# An antibody Fv against a Reichenbachiella HPt domain-containing protein

The target, an HPt domain-containing protein from an unclassified Reichenbachiella, is represented by this sequence: MMNLNYFNTLFPNQPEIIETVIDLTISEFPQFKRDVKRCVKKVDKVGLKKLAHKWQYTAKILGINEVWNNLDAFRECEKLGERRIKQLTTSVITQLEVVVDKLHELRVSA

The starting binder is an antibody Fv: VH: EVQLAESGGGLVQPGGSLRLSCAASGFTLSRYSSHWVRQVTGNGLEWVSTIGEYGITSYSDSVKGRFTVSRENAKNALFLQINGLRAGDTAVYYCAREYDEDFSPYYLWGRGTLVTVSS VL: DIQMTQSPSSLSASLGDRVTITCRASQTINNYLNWYQQKPGKAPKLLIYGADDLEIGVPSRFSGSGSGTDFTLTISSLQPEDFATYYCQQDVSALSLTFGQGTRLEIK

The two are predicted to dock like this:
């Protein structure tokens, strides 16, 4: 569930900015999925950490703590084997699909 | 059995219209970016349009304003409305999807449907 | 749009030859480049993804190299079944694809 406390700290009295953040999240998510899959396939651990860090910021702004926590697991991905990295990546993608599907439903209904 | 199957091609006069269809089986089409790609006989592949997850569309400059891509999730099918057809639009039209099994970024292709624009 | 330029446009070679096909992107595409093989009347078949990774089932005589703007497909020892047209394709964005013009490989 979204928690906008941090968002409101960044953007006081600007509630319309959340719609822009949601729209960007929806529009960029398919590219994130392509990018992270390419990084896993090439065993690009540096790229994985950069992508995860970028999307942790989005998760923080939207207050989605479970997504933030799962992305944080990539911080130590150099210590993980390739099979475990693929499992972690699949879990993050699946979780984000649920969230982004919900965000899209909210935007279509609004 | 993951498959794509195109239909709706045929012979059409210049300025005419056709509606191409691409039926997907064995997977949920809306979970992938889907593409229309065409090929003039004896020539190369030309990207035509894309519809992504969540309904974001894009078109090559050669077809903007004349072609419209859409997806009907209840039918698990991709469509291409092709209007204002010209001789240069004569081609085999393929639908294609990225295949993400084992994180491989290759495309699943249909067999194609022929569009012929008579002069 | 990112433009992809292949060379040569056609090529004749003998069985056992080493064949090299090049592809240049109009701007950097990192390693987001695929190679396809297409035989007459068939849909394209993926050979190489990510510039240098072989797809499952592709013979090891095929290899890819390059990054940035310049890429190469190599067939180390040409076989009769390698007679086909080869395409490079940039894979940067799911919303915009671009193919090279193709290279027709004929057996001499």
């Amino acid at each position: 569930m979204m928690n906008l406390n941090y968002f409101n700290t960044l953007f006081p009295n600007q509630p319309e900015i959340i719609e822009t953040v949601i729209d960007l999240t929806i529009s960029e998510f398919p590219q994130f999925k392509r990018d992270v899959k390419r990084c896993v396939k090439k065993v690009d651990k540096v790229g994985l950490k950069k992508l995860a860090h970028k999307w942790q910021y989005t998760a923080k702004i939207l207050g989605i703590n479970e997504v933030w926590n799962n992305l944080d697991a990539f911080r130590e991905c150099e210590k993980l084997g390739e099979r475990r990295i693929k499992q972690l990546t699949t879990s993050v993608i699946t979780q984000l699909e649920v969230v982004v599907d919900k965000l899209h439903e909210l935007r279509v209904s609004a | 059995e993951v498959q794509l199957a195109e239909s709706g091609g045929g012979l059409v006069q210049p300025g005419g219209s056709l509606r191409l269809s691409c039926a997907a089986s064995g997977f949920t089409l809306s979970r992938y970016s889907s593409h229309w790609v065409r090929q003039v006989t004896g020539n190369g592949l030309e990207w035509v349009s894309t519809i992504g997850e969540y309904g974001i569309t894009s078109y090559s400059d050669s077809v903007k304003g004349r072609f419209t891509v859409s997806r009907e999730n209840a039918k698990n099918a991709l469509f291409l409305q092709i209007n204002g057809l010209r001789a240069g639009d004569t081609a085999v039209y393929y639908c294609a999807r990225e295949y993400d099994e084992d994180f491989s970024p290759y495309y699943l292709w249909g067999r194609g449907t022929l569009v012929t624009v008579s002069s | 749009d990112i433009q992809m330029t292949q060379s040569p446009s056609s090529l004749s070679a003998s069985l056992g030859d080493r064949v090299t096909i090049t592809c240049r992107a109009s701007q950097t595409i990192n390693n987001y480049l695929n190679w396809y093989q297409q035989k007459p009347g068939k849909a394209p078949k993926l050979l190489i993804y990510g510039a240098d990774d072989l797809e499952i089932g592709v013979p090891s005589r095929f290899s890819g190299s390059g990054s940035g703007t310049d890429f190469t497909l190599t067939i180390s020892s040409l076989q009769p079944e390698d007679f086909a047209t080869y395409y490079c394709q940039q894979d940067v964005s799911a919303l915009s694809l671009t193919f090279g013009q193709g290279t027709r490989l004929e057996i001499k």

The site is helical and rich in basic residues, including target K33, R34, K37, R38, K41, K42 and K86. It also takes in the nonpolar I26, F29, P30 and V100, along with E97, D101 and H104. Antibody residues are labelled heavy-chain or light-chain and numbered sequentially along each chain.

All structures and binding effects here are computed, and none is an experimental finding. Each candidate is compared with the parent sequence, the best design up to that point.

## The light-chain loops and CDR-H3

Binding is evaluated for light-chain D53W, which is predicted neither to help nor to hurt. The CDR-L2 aspartate forms a salt bridge with target K42, whereas tryptophan lies against both K41 and K42. Packing on the lysines' hydrocarbon stems, with new polar contacts from the heavy chain, may offset the lost charge pair. The swap is not kept.

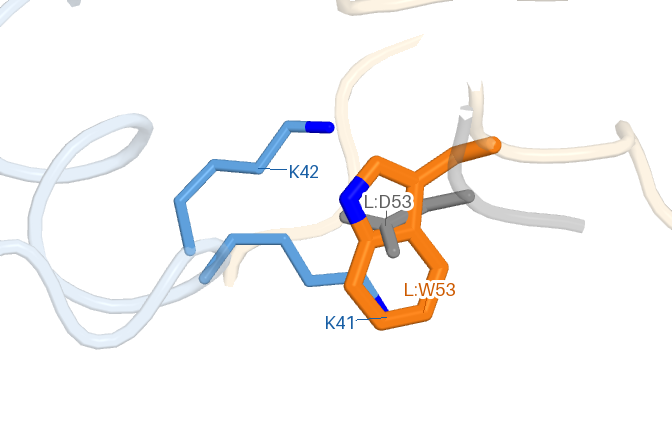
Light-chain D53W beside target K41 and K42, with the old side chain gray, the new one orange and target residues blue. Dashes in these pictures mark polar contacts in a single prediction; the discussion ignores those that don't recur across predictions.

Predicted affinity following light-chain N31S turns out higher. Both residues only graze target K42 from CDR-L1, so the gain may be indirect: heavy-chain S104 acquires a hydrogen bond to target K41, and the backbone of light-chain V92 one to target R38. This candidate becomes the parent sequence.

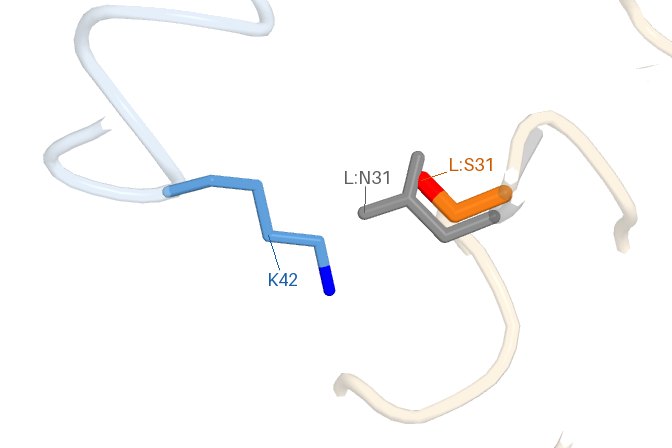
Light-chain N31S beside target K42.

Following heavy-chain P105L, the modelled complex is more stable. The CDR-H3 proline has no lasting contact with the target, while leucine reaches the side chain of target R34. The added packing plausibly helps, as might freeing the backbone from the proline ring. The swap is carried forward.

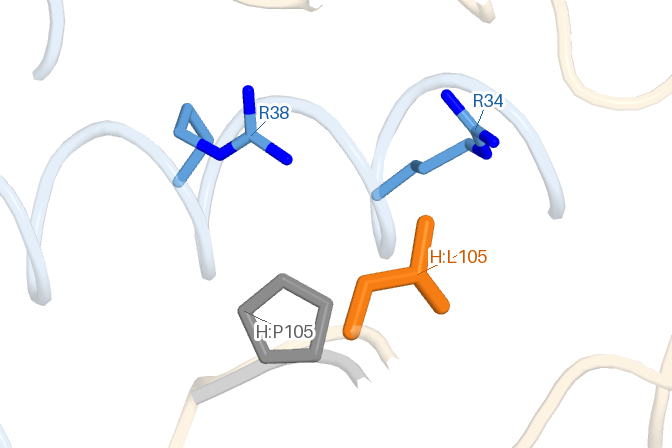
Heavy-chain P105L near target R34 and R38.

## Around target K33, R34 and their neighbours

The binder bearing heavy-chain E53I + light-chain D91Q is expected to stick far worse than the parent sequence, and is dropped. Heavy-chain E53 in CDR-H2 pairs with target K33 and rests on P30, while light-chain D91 in CDR-L3 pairs with target R34. Removing both charges may unseat the antibody, but the candidate cannot be placed reliably and neither swap can be singled out.

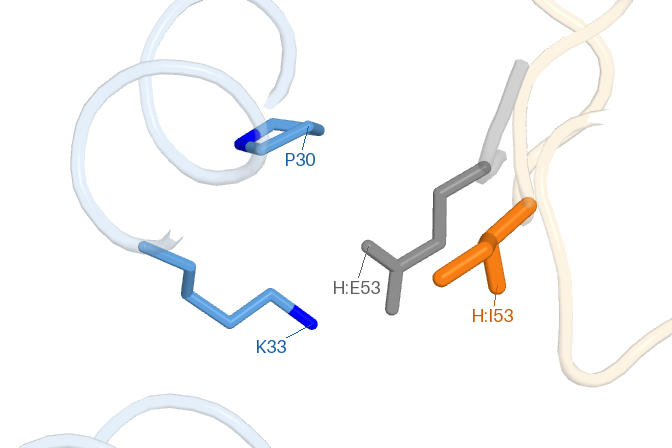
Heavy-chain E53I near target P30 and K33, with the variant laid onto the earlier design's pose.

Heavy-chain S104T neither helps nor hurts computed binding. Both side chains offer a hydroxyl from CDR-H3 that hydrogen-bonds to target K41, and the extra methyl group appears to add nothing. Serine stays.

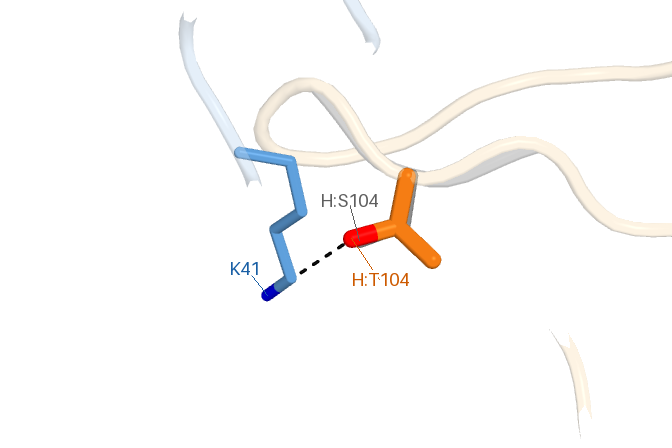
Heavy-chain S104T beside target K41.

Predicted affinity after heavy-chain D100G + light-chain S93R is essentially unchanged. Glycine gives up the CDR-H3 aspartate's packing and salt bridge with target K37. In CDR-L3, arginine settles against target Q31, which serine only brushes. The effects may cancel or may both be small, and neither swap is retained.

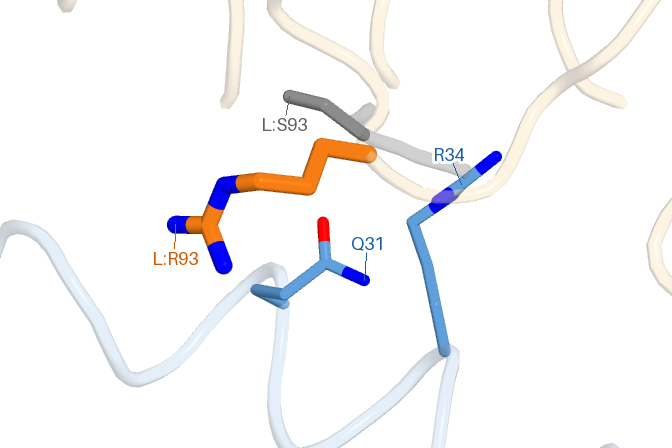
Light-chain S93R near target Q31 and R34.

With heavy-chain E98V, the modelled complex is about equally stable. Valine loses the salt bridge from CDR-H3 to target R34, and heavy-chain L105 no longer packs on that arginine. Both contacts seem dispensable here, perhaps because light-chain D91 also pairs with it. The parent sequence stands.

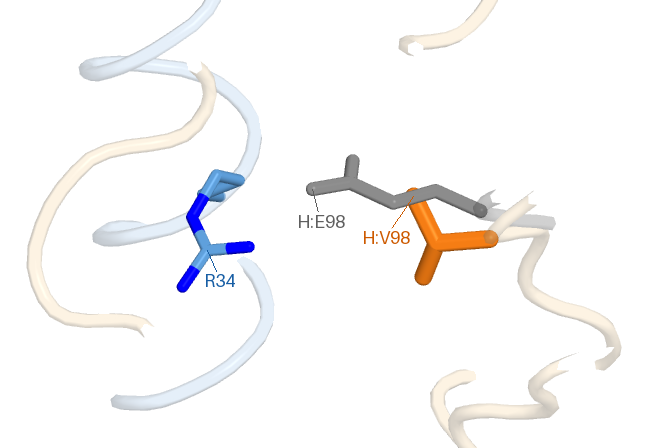
Heavy-chain E98V near target R34.

A binder carrying heavy-chain R31I + Y54T is predicted to hold the target far less well than the parent sequence. Heavy-chain R31 in CDR-H1 forms a salt bridge with target D101 and lies against E97. Heavy-chain Y54 in CDR-H2 covers target I26, F29, P30, V100, D101 and H104, and hydrogen-bonds to D101. Shorter side chains probably leave this patch poorly covered, although no trustworthy pose emerges and the two effects cannot be separated. Both swaps are discarded.

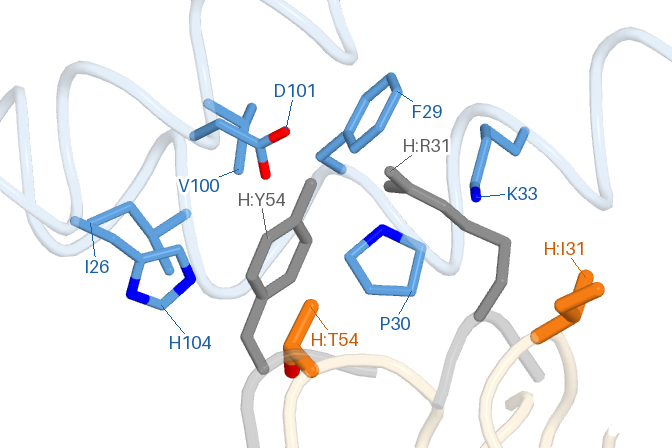
Heavy-chain Y54T + R31I near target I26, F29, P30, K33, V100, D101 and H104.

Evaluated together, heavy-chain I56A + light-chain D52Y hurt predicted binding. Alanine loses the isoleucine's packing on target S27, while tyrosine trades a CDR-L2 salt bridge with target K42 for a glancing touch. Light-chain A94 also leaves target R34. Any of these losses could contribute, and the candidate is set aside.

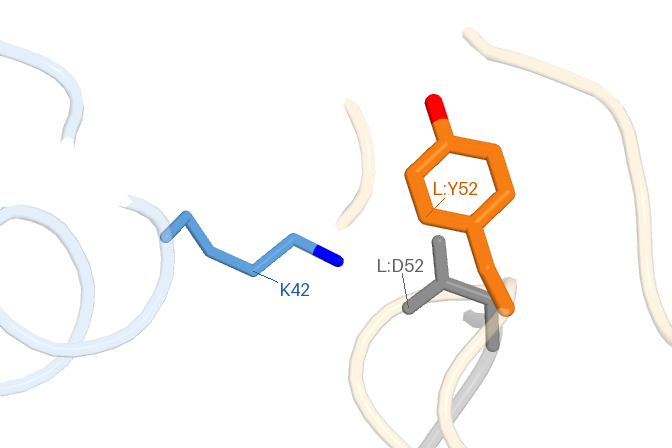
Light-chain D52Y beside target K42.

Computed affinity following light-chain Y32E turns out lower. The CDR-L1 tyrosine lies against target R38 and hydrogen-bonds to D35. Glutamate gains a salt bridge with R38 but loses that hydrogen bond, and light-chain A94 again slips off target R34. An acid may suit the arginine yet be unwelcome near target D35, whereas tyrosine accommodates both. Tyrosine stays.

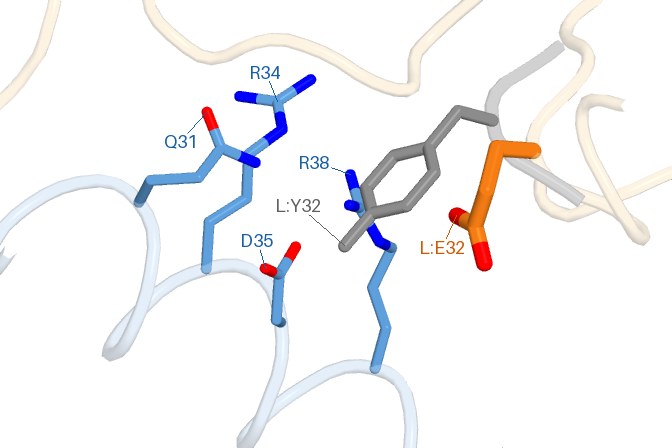
Light-chain Y32E among target Q31, R34, D35 and R38.

## CDR-H2 and the contacts with target R38 and K42

Following heavy-chain G55D + light-chain S31N, the complex is predicted to be more stable. Heavy-chain position 55 makes no persistent target contact with either residue. The restored light-chain asparagine keeps the backbone hydrogen bond that serine now makes to target R38, adds another hydrogen bond to it, and packs against R38 and K42.

These contacts could explain the gain, but serine was favoured in the starting background, and the new aspartate might act through longer-range attraction to the basic site. Neither swap can take sole credit, and both enter the parent sequence.

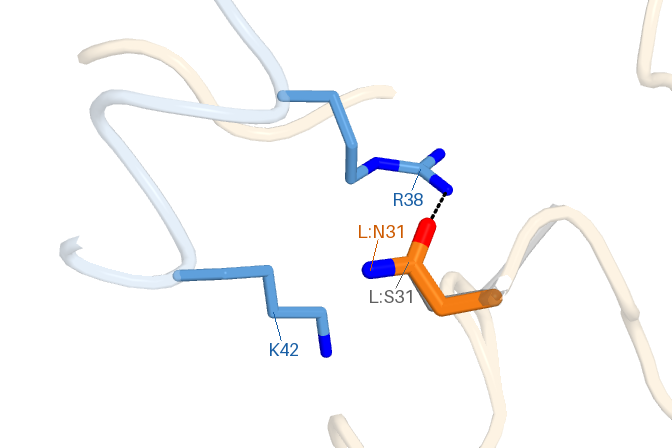
Light-chain S31N beside target R38 and K42.

The binder bearing heavy-chain E53F + D102V is expected to stick far worse than the parent sequence. Phenylalanine rests on target P30 but cannot pair with K33, and valine abandons the CDR-H3 salt bridge to target K86. Heavy-chain R31 and Y54 also lose some packing. For a second time, removing heavy-chain E53 with another acid is very costly, suggesting that these charge pairs matter at least collectively. The candidate is dropped.

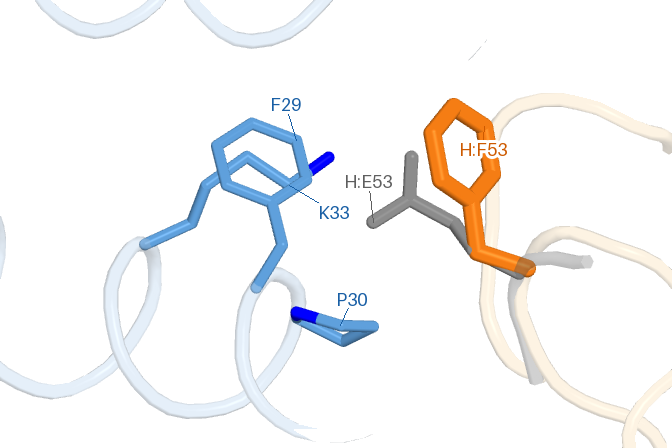
Heavy-chain E53F near target F29, P30 and K33.

Light-chain S93W, evaluated alone, hurts modelled binding. Tryptophan packs against target Q31, as arginine did, and new hydrogen bonds appear elsewhere, but light-chain N31 loses its hold on target R38. The bulky ring may shift the light chain unfavourably. Serine is retained.

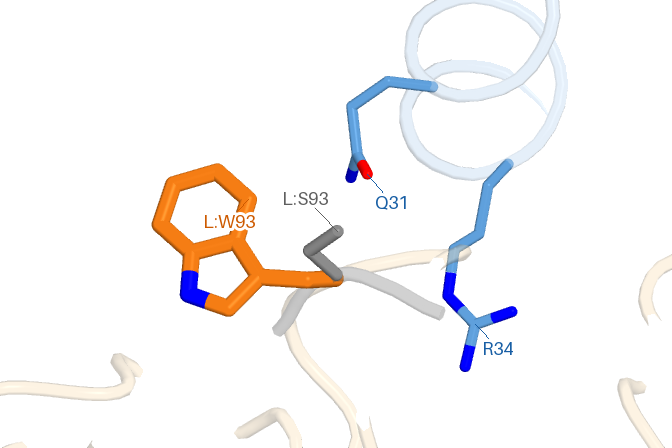
Light-chain S93W near target Q31 and R34.

Predicted affinity following heavy-chain Y54R is lower. Arginine forms salt bridges with target E97 and D101 and still lies against V100 and H104, but leaves I26, F29 and P30. Heavy-chain I56 also loses target S27. Charge pairing apparently cannot replace the ring's broad coverage, and the swap is not adopted.

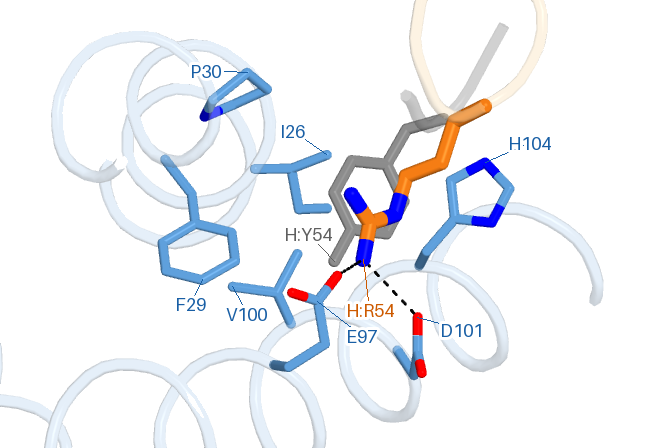
Heavy-chain Y54R among target I26, F29, P30, E97, V100, D101 and H104.

After light-chain D52G, the computed complex is less stable. The salt bridge to target K42 disappears, and light-chain N31 disengages from target R38 even as light-chain D91 pairs with it. Like the earlier candidate containing D52Y, this suggests that the aspartate helps secure the light chain, and it is kept.

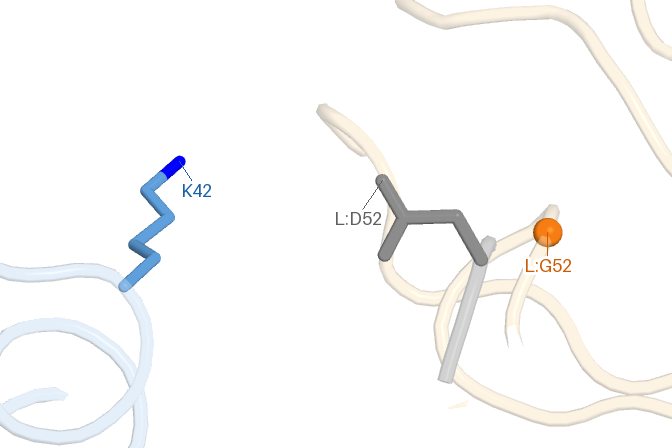
Light-chain D52G near target K42.

With heavy-chain Y54V, the binder is predicted to stick far worse than the parent sequence. Valine retains only target I26 and H104 from the tyrosine's patch and cannot hydrogen-bond to D101. It is probably too short to span the surface, and is rejected.

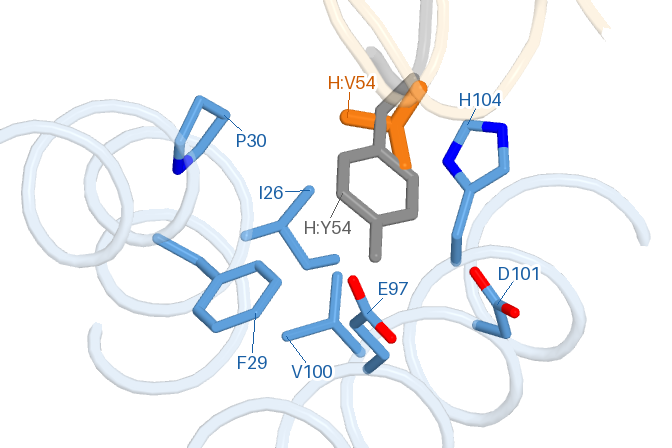
Heavy-chain Y54V among target I26, F29, P30, E97, V100, D101 and H104.

Heavy-chain Y54I greatly hurts predicted binding and is also rejected. Isoleucine touches target V100 and H104 but misses the rest of the patch. Hydrophobicity alone appears insufficient. Arginine's smaller penalty suggests that reach and a polar contact with target D101 count, and tyrosine supplies both along with a flat ring.

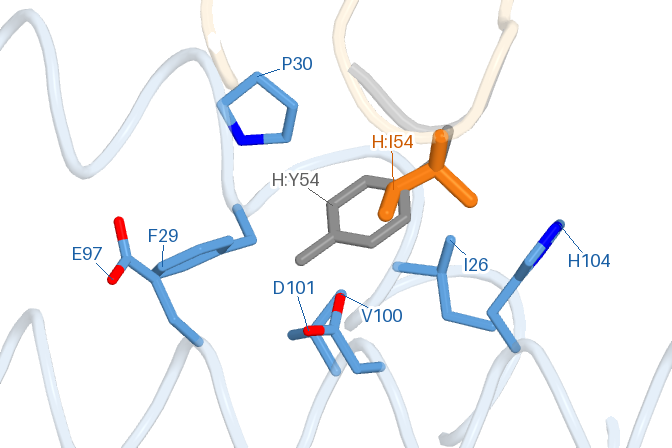
Heavy-chain Y54I among target I26, F29, P30, E97, V100, D101 and H104.

Computed affinity following heavy-chain D100L + light-chain D53W turns out lower. Leucine still packs on target K37 without the salt bridge, tryptophan exchanges the target K42 bridge for packing on K41, and light-chain N31 loses target R38. Each acid was removed without a net penalty in an earlier background, so the cost may arise from losing both, from leucine itself or from the changed parent sequence. Neither swap is kept.

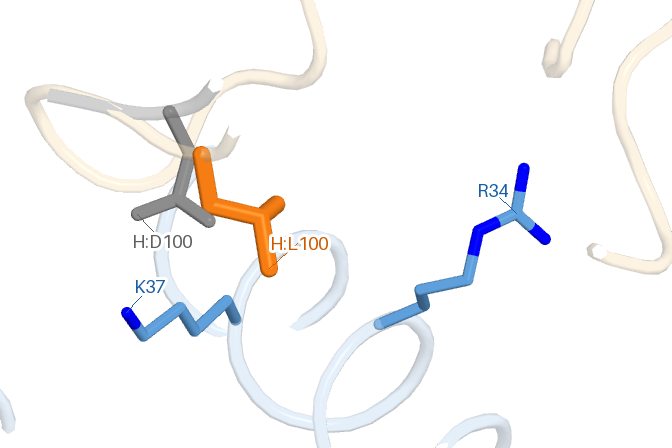
Heavy-chain D100L near target R34 and K37.

## The interface as a whole

The best design carries heavy-chain G55D + P105L, with light-chain position 31 back at asparagine, and is predicted to bind far better than the starting antibody. Its interface is modelled with confidence, yet neither changed residue contacts the target steadily in it, so direct contacts do not fully explain the gain.

Its sequence is: VH: EVQLAESGGGLVQPGGSLRLSCAASGFTLSRYSSHWVRQVTGNGLEWVSTIGEYDITSYSDSVKGRFTVSRENAKNALFLQINGLRAGDTAVYYCAREYDEDFSLYYLWGRGTLVTVSS VL: DIQMTQSPSSLSASLGDRVTITCRASQTINNYLNWYQQKPGKAPKLLIYGADDLEIGVPSRFSGSGSGTDFTLTISSLQPEDFATYYCQQDVSALSLTFGQGTRLEIK

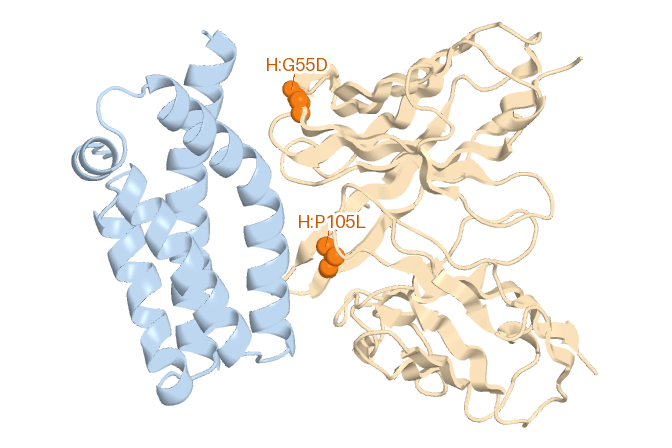
The final complex, with the target pale blue, the binder pale orange and side chains that differ from the start as orange spheres.

The predictions most clearly favour tyrosine at heavy-chain 54, spanning the target patch from I26 to H104 and hydrogen-bonding to D101. They also favour light-chain Y32 between target D35 and R38, and light-chain D52 opposite target K42. Acids at heavy-chain 53 and 102 and light-chain 91 appear worth preserving for target K33, K86 and R34, respectively, although the evidence comes from paired swaps, as it does for heavy-chain R31. Heavy-chain F103 packs against target K37, V40, K86 and T89 but is untested.

Leucine is preferred to proline at heavy-chain 105, and heavy-chain D55 is favoured together with light-chain N31. Heavy-chain 98 tolerates valine, heavy-chain 104 accepts either small hydroxyl side chain, and light-chain 53 accepts tryptophan in the starting background. The predictions argue against short branched residues at heavy-chain 54, tryptophan at light-chain 93, removing two salt-bridging acids at once, and exchanging either tested tyrosine for a charge merely because an opposite charge lies nearby.